Client: The target is a nucleoside hydrolase from Pseudomonas: MAAALRLNPEIAKRMTLIWIGGGSYPHCGWEYNLATDVAAARIVIEQSMIPIWQIPQNAYRQMQFSVAELQDRMRPISDFSAWIYEKFTNPPSFVDIGGAWPPGDSPTVLLSAISQESSQYKERPALRIETDGSYGEPVGDGRMVRVYEQLDARLTFEDFLSLMRIHATKG

The starting minibinder is: GKTPEEEFEELYQLKFDFQREAGEIPENDVPVPILREREGFLSPNFVILLNVPADEDEESVEELKEIVRALVQ

Predicted complex (target, then binder):
Amino acid sequence: MAAALRLNPEIAKRMTLIWIGGGSYPHCGWEYNLATDVAAARIVIEQSMIPIWQIPQNAYRQMQFSVAELQDRMRPISDFSAWIYEKFTNPPSFVDIGGAWPPGDSPTVLLSAISQESSQYKERPALRIETDGSYGEPVGDGRMVRVYEQLDARLTFEDFLSLMRIHATKG
Amino acid sequence: GKTPEEEFEELYQLKFDFQREAGEIPENDVPVPILREREGFLSPNFVILLNVPADEDEESVEELKEIVRALVQ
Repeated sequence: MAAALRLNPEIAKRMTLIWIGGGSYPHCGWEYNLATDVAAARIVIEQSMIPIWQIPQNAYRQMQFSVAELQDRMRPISDFSAWIYEKFTNPPSFVDIGGAWPPGDSPTVLLSAISQESSQYKERPALRIETDGSYGEPVGDGRMVRVYEQLDARLTFEDFLSLMRIHATKG
Repeated sequence: GKTPEEEFEELYQLKFDFQREAGEIPENDVPVPILREREGFLSPNFVILLNVPADEDEESVEELKEIVRALVQ
């Protein structure tokens, strides 16, 4: 992201970034997606004016599915949905939430943020990103980020299942 | 068959088609989903909405998408 933005600044004016990552504003601790991409996040937030629609941890953790729901409803749809099921039910070893894992990175969660009636957000001053992935001082100069605070988990899950079923019938 | 990347891109496109029919996405915006592998799991943790002039031909739109994908490599 960073080097290409320096080479092609005009394309940044055509972009909006919808991103799942970061901790709760303003003083949240470590968050996995941000902590693993600190350098990229700094460039987009601090060195560009690309509009950002952020879905932070407090919002995407609202999307929780049980293993039973996934096994019953997601796994049987297609080979692709079965592959997703295996990835969700075999998380990294540091995850221990009783066999349930929020699918914060799912396509449906990203796209549900677009609907104004199914989500809530606030515009907030952008904060610098510290080396450890935490938030720092405001960037300044009017740099704002759209920060989502609520998503509709029931709608997101049912929409995701329906999309996978429709996709599977189209080949 | 299809790779997981191809499957996710088709799923994203299907979702955007529904959202566009509902009037929730600007007519000229196109999605560019960015998939990243993290700890052995392919994760679509962000999408770029790219604004494209309404009269651009299909080849020009695909060229712009490739430029955006190169930006994130």

Consultant: Every structure and outcome here is a computed prediction, with no laboratory measurement behind it.

Client: Is the binder any weaker with K15I/L50Y?

Consultant: Yes, it is predicted to bind worse, so the starting sequence remains the parent. In the binder's first helix, K15 forms a salt bridge with target D159 and lies against target L111 and L163. Isoleucine keeps only L111. On the third strand, Y50 adds target I11 and M15 to the R14 that leucine touched, but those extra contacts apparently don't compensate.

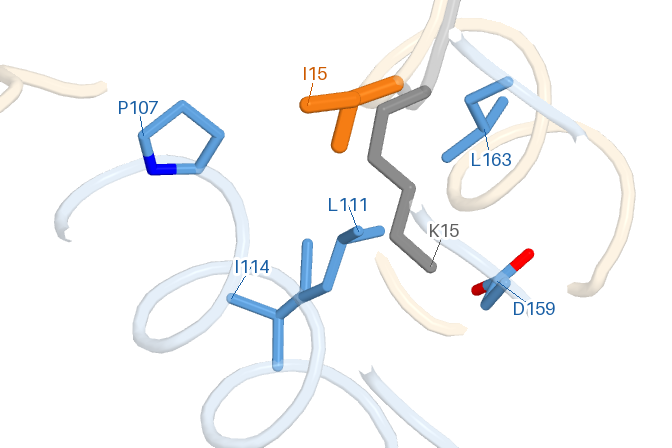
K15I near target L111, D159 and L163, with the old side chain gray, the new one orange and target residues blue. Dashes in these pictures mark polar contacts in a single prediction; the text goes by what most predictions agree on, which may be fewer bonds.

Client: Does Q19M/V72F help or hurt?

Consultant: It helps in the prediction, and this variant becomes the parent sequence. Q19, in the first helix, only grazes target L111 and S115, whereas methionine settles against target I114. F72, in the second helix, keeps valine's contact with target M1, while nearby binder L71 gains target L5. Better nonpolar packing is a plausible reason, though either mutation could supply it.

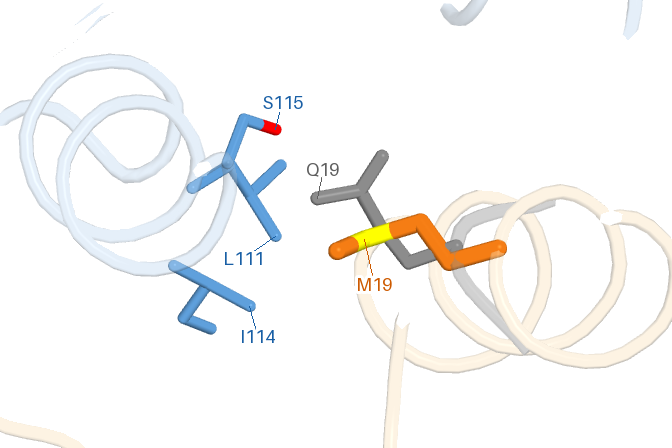
Q19M with target L111, I114 and S115.

Client: Is binding lost with L11R/E39K/N51D?

Consultant: Yes, predicted binding declines sharply, and the binder has no reliable placement. Binder L11 normally nestles among target F160, L163 and M164, a hydrophobic pocket ill-suited to a charge. N51, on the third strand, hydrogen-bonds to target R14, while loop residue E39 hardly reaches the target. Arginine is my main suspect, but that is an inference.

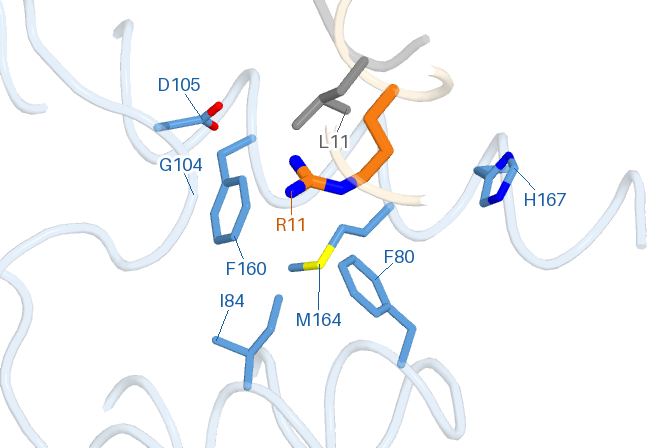
L11R with target residues including F80, F160, M164 and H167.

Client: Would you estimate that E10Y/K15N/S43D improves, impairs or maintains binding?

Consultant: It likely maintains predicted binding, and the parent sequence stays. In the first helix, Y10 touches target H167 as glutamate did. N15 gives up the salt bridge but touches target L111, I114 and L163. On the second strand, D43 loses serine's hydrogen bond to target D105 and sits near the like-charged target D37. Both interactions seem dispensable here, so the lost salt bridge alone may not explain the K15I variant.

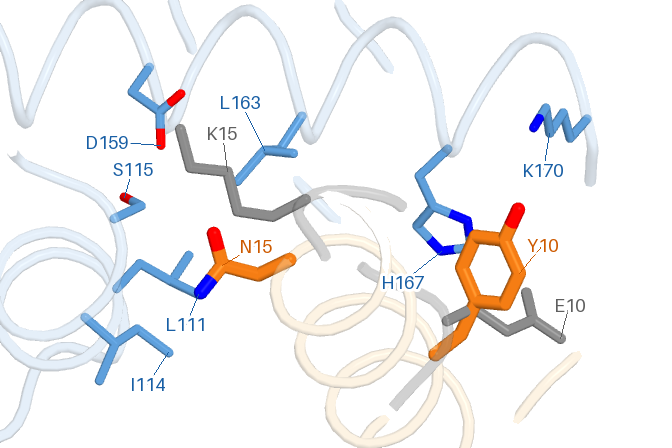
K15N and E10Y with target L111, I114, D159, L163 and H167.

Client: Does E10K/F18L/P53S raise, lower or preserve binding?

Consultant: It is predicted to preserve it, and is not carried forward. K10 still meets target H167, so the charge at this position seems unimportant. The smaller L18 in the first helix draws away from target L163 and I166, and loop residue S53 from target R14. These contacts appear to tolerate some loosening.

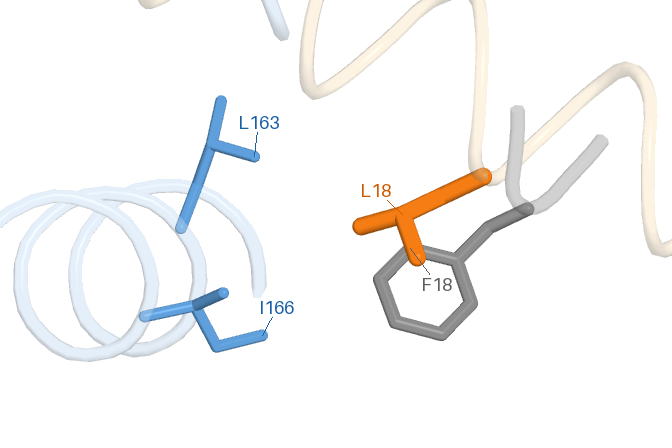
F18L with target L163 and I166.

Client: With F8Y/S43K/F72G, how would the binder fare against the parent sequence?

Consultant: Likely worse, by the prediction, so the parent stands. Y8, in the first helix, keeps phenylalanine's contacts with target F80, W83, I84 and P107, but brings a hydroxyl into that nonpolar patch. K43 hydrogen-bonds to target N33 instead of D105. G72 nearly lets go of target M1, and binder V68 loses target M15. Removing a large side chain and adding a helix-destabilizing glycine could account for the decline.

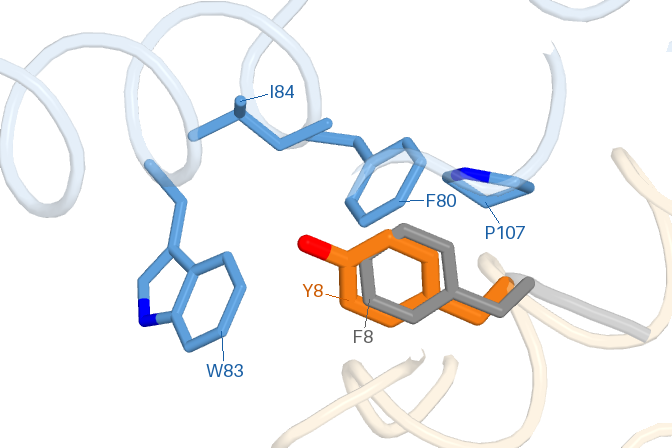
F8Y with target F80, W83, I84 and P107.

Client: Is the binder any weaker with N45D/F46I/V68A?

Consultant: No, it is predicted to bind about the same, and the parent is unchanged. Loop residue D45 retains its backbone hydrogen bond to target I20. On the third strand, I46 covers target L17 and W19 as phenylalanine did, so a ring seems optional. In the second helix, A68 gives up most of valine's contact with target I11 and M15, at no evident net cost.

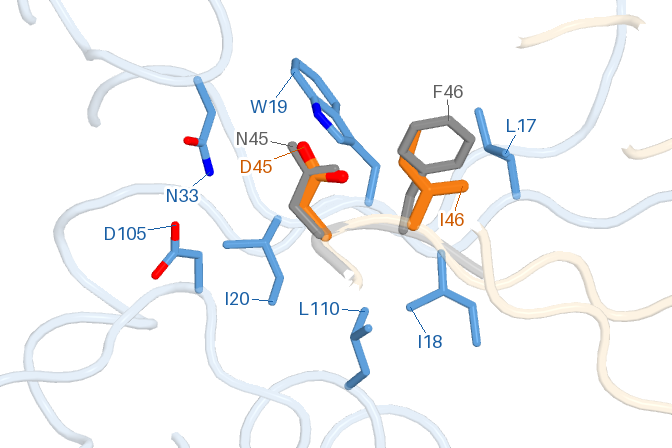
N45D and F46I with target L17, W19, I20 and D105.

Client: Does F41Y/L49Q/P53H help or hurt?

Consultant: The prediction is that it helps, making this the new parent sequence. On the second strand, F41 only brushes the target, while tyrosine rests against target K87 and F88. On the third, Q49 sheds leucine's contacts with target I18 and W53 but keeps the backbone bond to T16. H53 touches target R14 as proline did, and binder E56 gains a salt bridge to that arginine. These gains may outweigh the lost packing, but no single mutation can be credited.

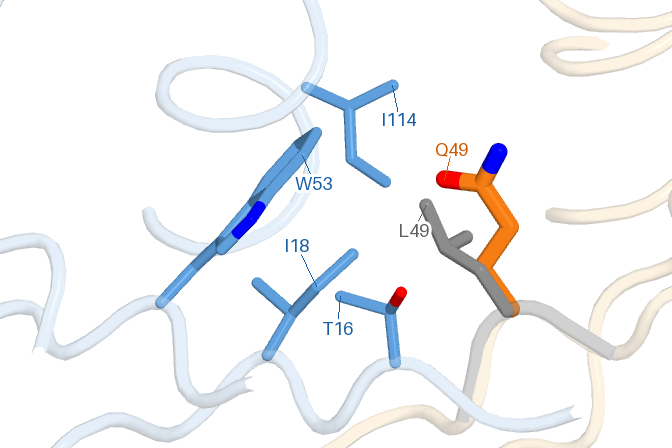
L49Q with target T16, I18 and W53.

Client: Is binding lost with V52L/H53Y?

Consultant: Yes, predicted binding declines, and the variant is dropped. Both loop positions behave much as before, with 52 skimming target R14 and 53 lying against it. Farther off, binder V68 loses target M15 and L71 loses target L5, though other contacts form. The local contacts don't explain this result.

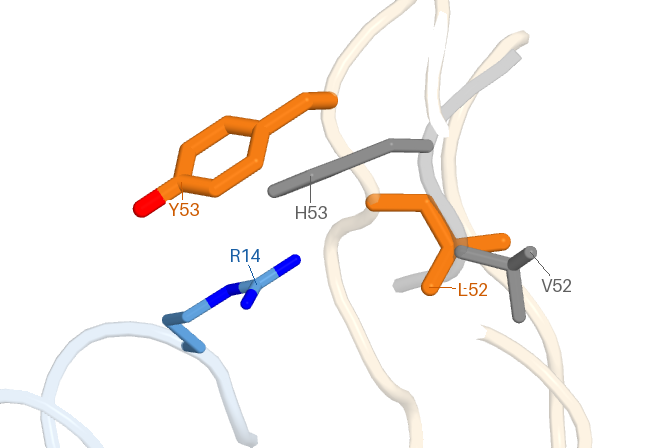
H53Y and V52L with target R14.

Client: What is your estimate for P44S/I48V: improved, impaired or maintained?

Consultant: Likely improved, according to the prediction, and it becomes the parent sequence. P44, in the loop before the third strand, is only loosely near target D105 and L110. S44 makes a backbone-to-backbone hydrogen bond with D105, and serine has the amide hydrogen that proline lacks. On the strand, V48 keeps target M15 but loses L17. The new bond is an attractive explanation, although the mutations aren't separated.

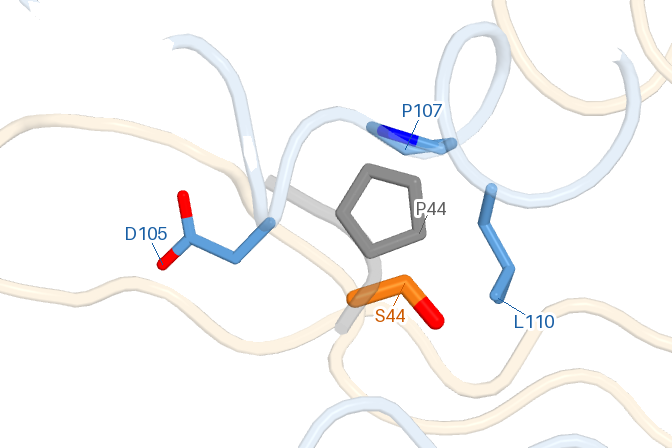
P44S with target D105, P107 and L110.

Client: Does E7Q/F8M/V68A raise, lower or preserve binding?

Consultant: It lowers predicted binding, so we keep the parent. In the first helix, Q7 still touches target F80 and H167 but loses glutamate's hydrogen bond to the histidine. M8 reaches only target F80, abandoning W83, I84 and P107. A68 again loosens its hold on target I11 and M15. Since V68A was tolerated earlier, the first-helix losses look more responsible.

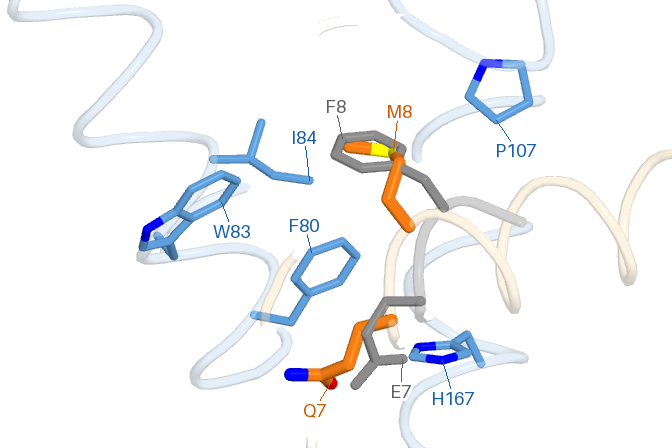
F8M and E7Q with target F80, W83, I84, P107 and H167.

Client: Were the binder to carry N45D/F46K/V47I, how would it compare?

Consultant: It is expected to do better, and takes over as the parent sequence. K46 still lies along target L17 and W19, and its charged tip adds a salt bridge to target D37. Next along the strand, I47 keeps its backbone bond to target I18 and contact with L110, and adds packing against I18. D45 keeps its backbone bond but sits near the acidic target D37 and D105. N45D also appeared in a neutral variant, so I suspect the gain comes from the other two.

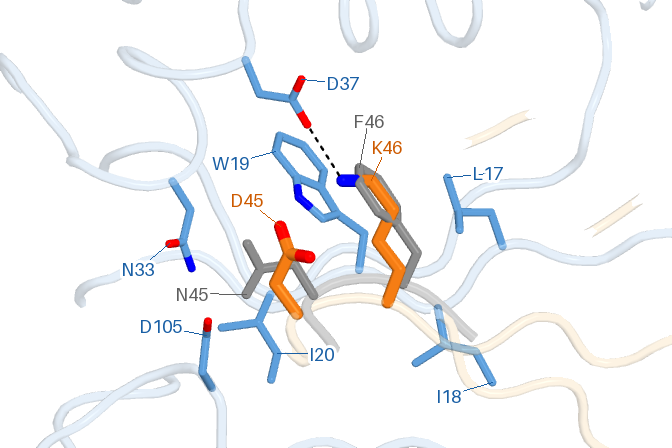
N45D and F46K with target L17, W19, I20, D37 and D105.

Client: Is the binder any weaker with L14D/E24Q/E56G?

Consultant: Yes, it is predicted to bind far worse and shifts on the target, so the parent stays. In the first helix, L14 covers target L163, I166 and H167. Aspartate trades that for a hydrogen bond to H167 and a salt bridge to target K170. In the loops, Q24 removes a like-charge pairing with target E117 and makes no lasting contact, while G56 loses the salt bridge to target R14. Binder F8 also slips off target W83 and P107, suggesting that the new polar bonds cannot replace hydrophobic packing.

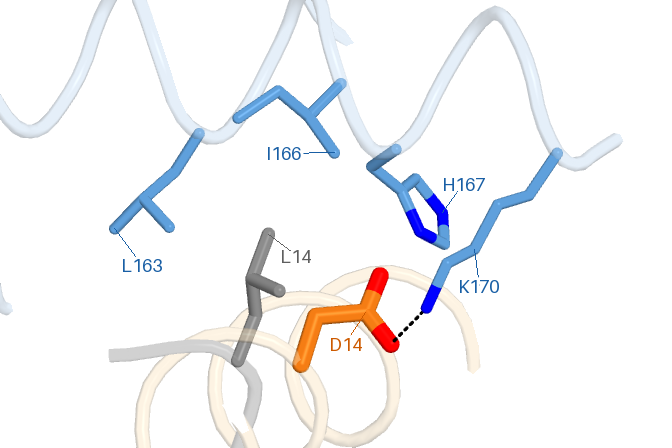
L14D with target L163, I166, H167 and K170.

Client: Does L42E/Q49M/L64F help or hurt?

Consultant: It hurts in the prediction and is set aside. M49 regains target I18 and W53, and F64, in the second helix, moves into fuller contact with target I11 and R14. On the second strand, however, E42 loses leucine's contact with target W83, and binder S44 loses its backbone bond to target D105. Placing a charge beside that tryptophan may cost more than the added packing returns.

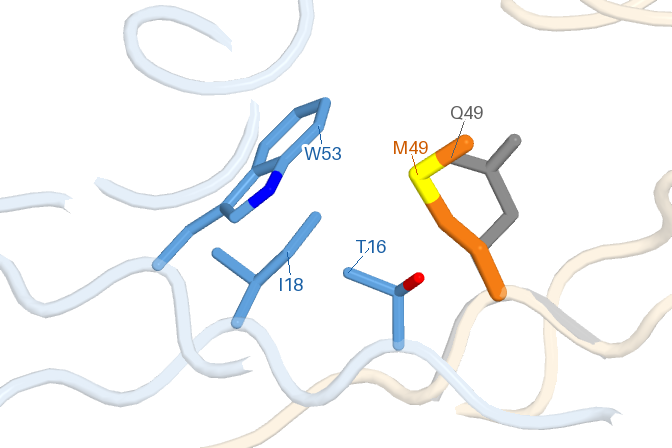
Q49M with target T16, I18 and W53.

Client: Is binding lost with E24L/R36E?

Consultant: Yes, predicted binding falls steeply and the binder changes position, so neither mutation is kept. L24 makes no stable target contact. On the first strand, E36 gives up arginine's salt bridge to target D37, and binder R38, E39 and D45 lose hydrogen bonds to the target. Reversing a charge near an aspartate is a plausible cause. Still, both variants that replace E24 fare badly, so it may matter despite its acidic neighbor, target E117.

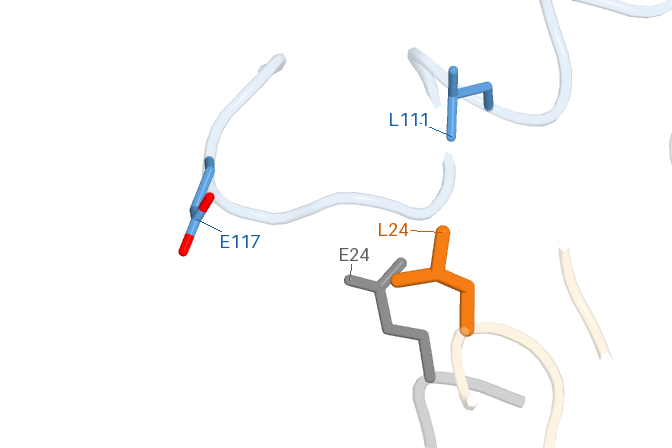
E24L with target L111 and E117.

Client: Would you estimate that L11M/N51Y/E56Y improves, impairs or maintains binding?

Consultant: It likely impairs predicted binding, by a large margin, and the parent stands. M11 keeps leucine's pocket and also reaches target F80 and H167. Y51 swaps asparagine's hydrogen bonds to target R14 for a backbone bond to T16, which suggests altered strand pairing. Y56 touches R14 but cannot form a salt bridge. Losing that anchor could explain the drop, though L11M is not cleared.

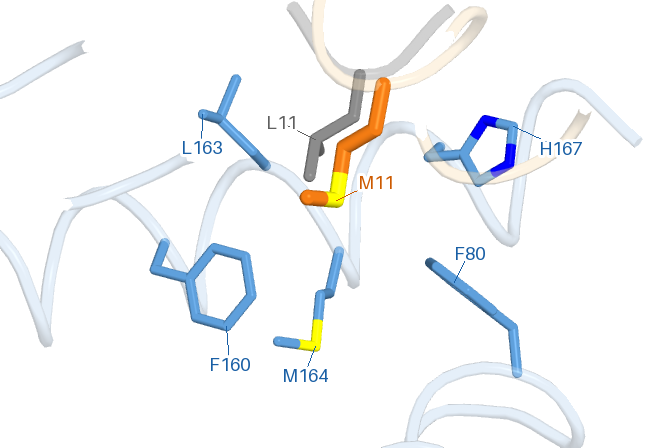
L11M with target F80, F160, L163, M164 and H167.

Client: Which design is best overall?

Consultant: The one combining Q19M/V72F, F41Y/L49Q/P53H, P44S/I48V and N45D/F46K/V47I. It has a confidently modelled interface and is predicted to bind far better than the start: GKTPEEEFEELYQLKFDFMREAGEIPENDVPVPILREREGYLSSDKIVQLNVHADEDEESVEELKEIVRALFQ

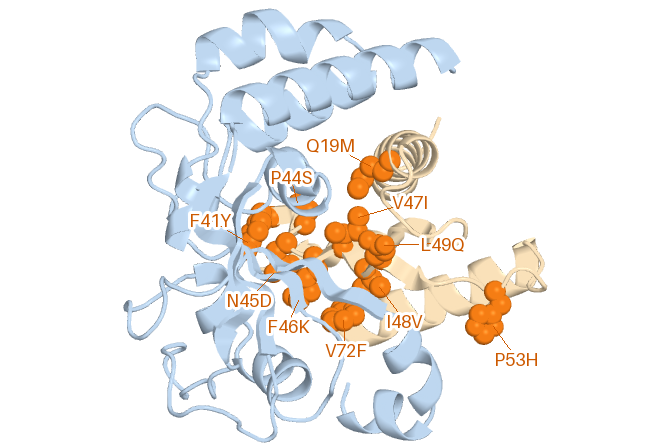
The final complex, with the target pale blue, the binder pale orange and side chains that differ from the start as orange spheres.

Client: What does this target want from a binder?

Consultant: The predictions favor a hydrophobic helix face alongside a paired strand. On the helix, they favor F8 against target F80 and W83, L11 among target F160, L163 and M164, L14 against target I166, and M19 against target I114. Along the strand and its preceding loop, binder residues 45, 47, 49 and 51 make backbone bonds to target I20, I18, T16 and R14, and S44 adds one to target D105.

Around these, they favor positive binder residues at 36 and 46 for target D37, and N51 and E56 for target R14. Binder Y41 ends up against target Y32, P92 and F94, L42 covers target W83, and a bulky F72 meets target M1, M15 and L17. Binder positions 10 and 18 look more forgiving.

The predictions argue against charges at binder 11, 14 and 42, an acid at 36, losing the ring at 8, glycine at 72, and replacing E24, N51 or E56. Each of those preferences is inferred from mutations made in combination.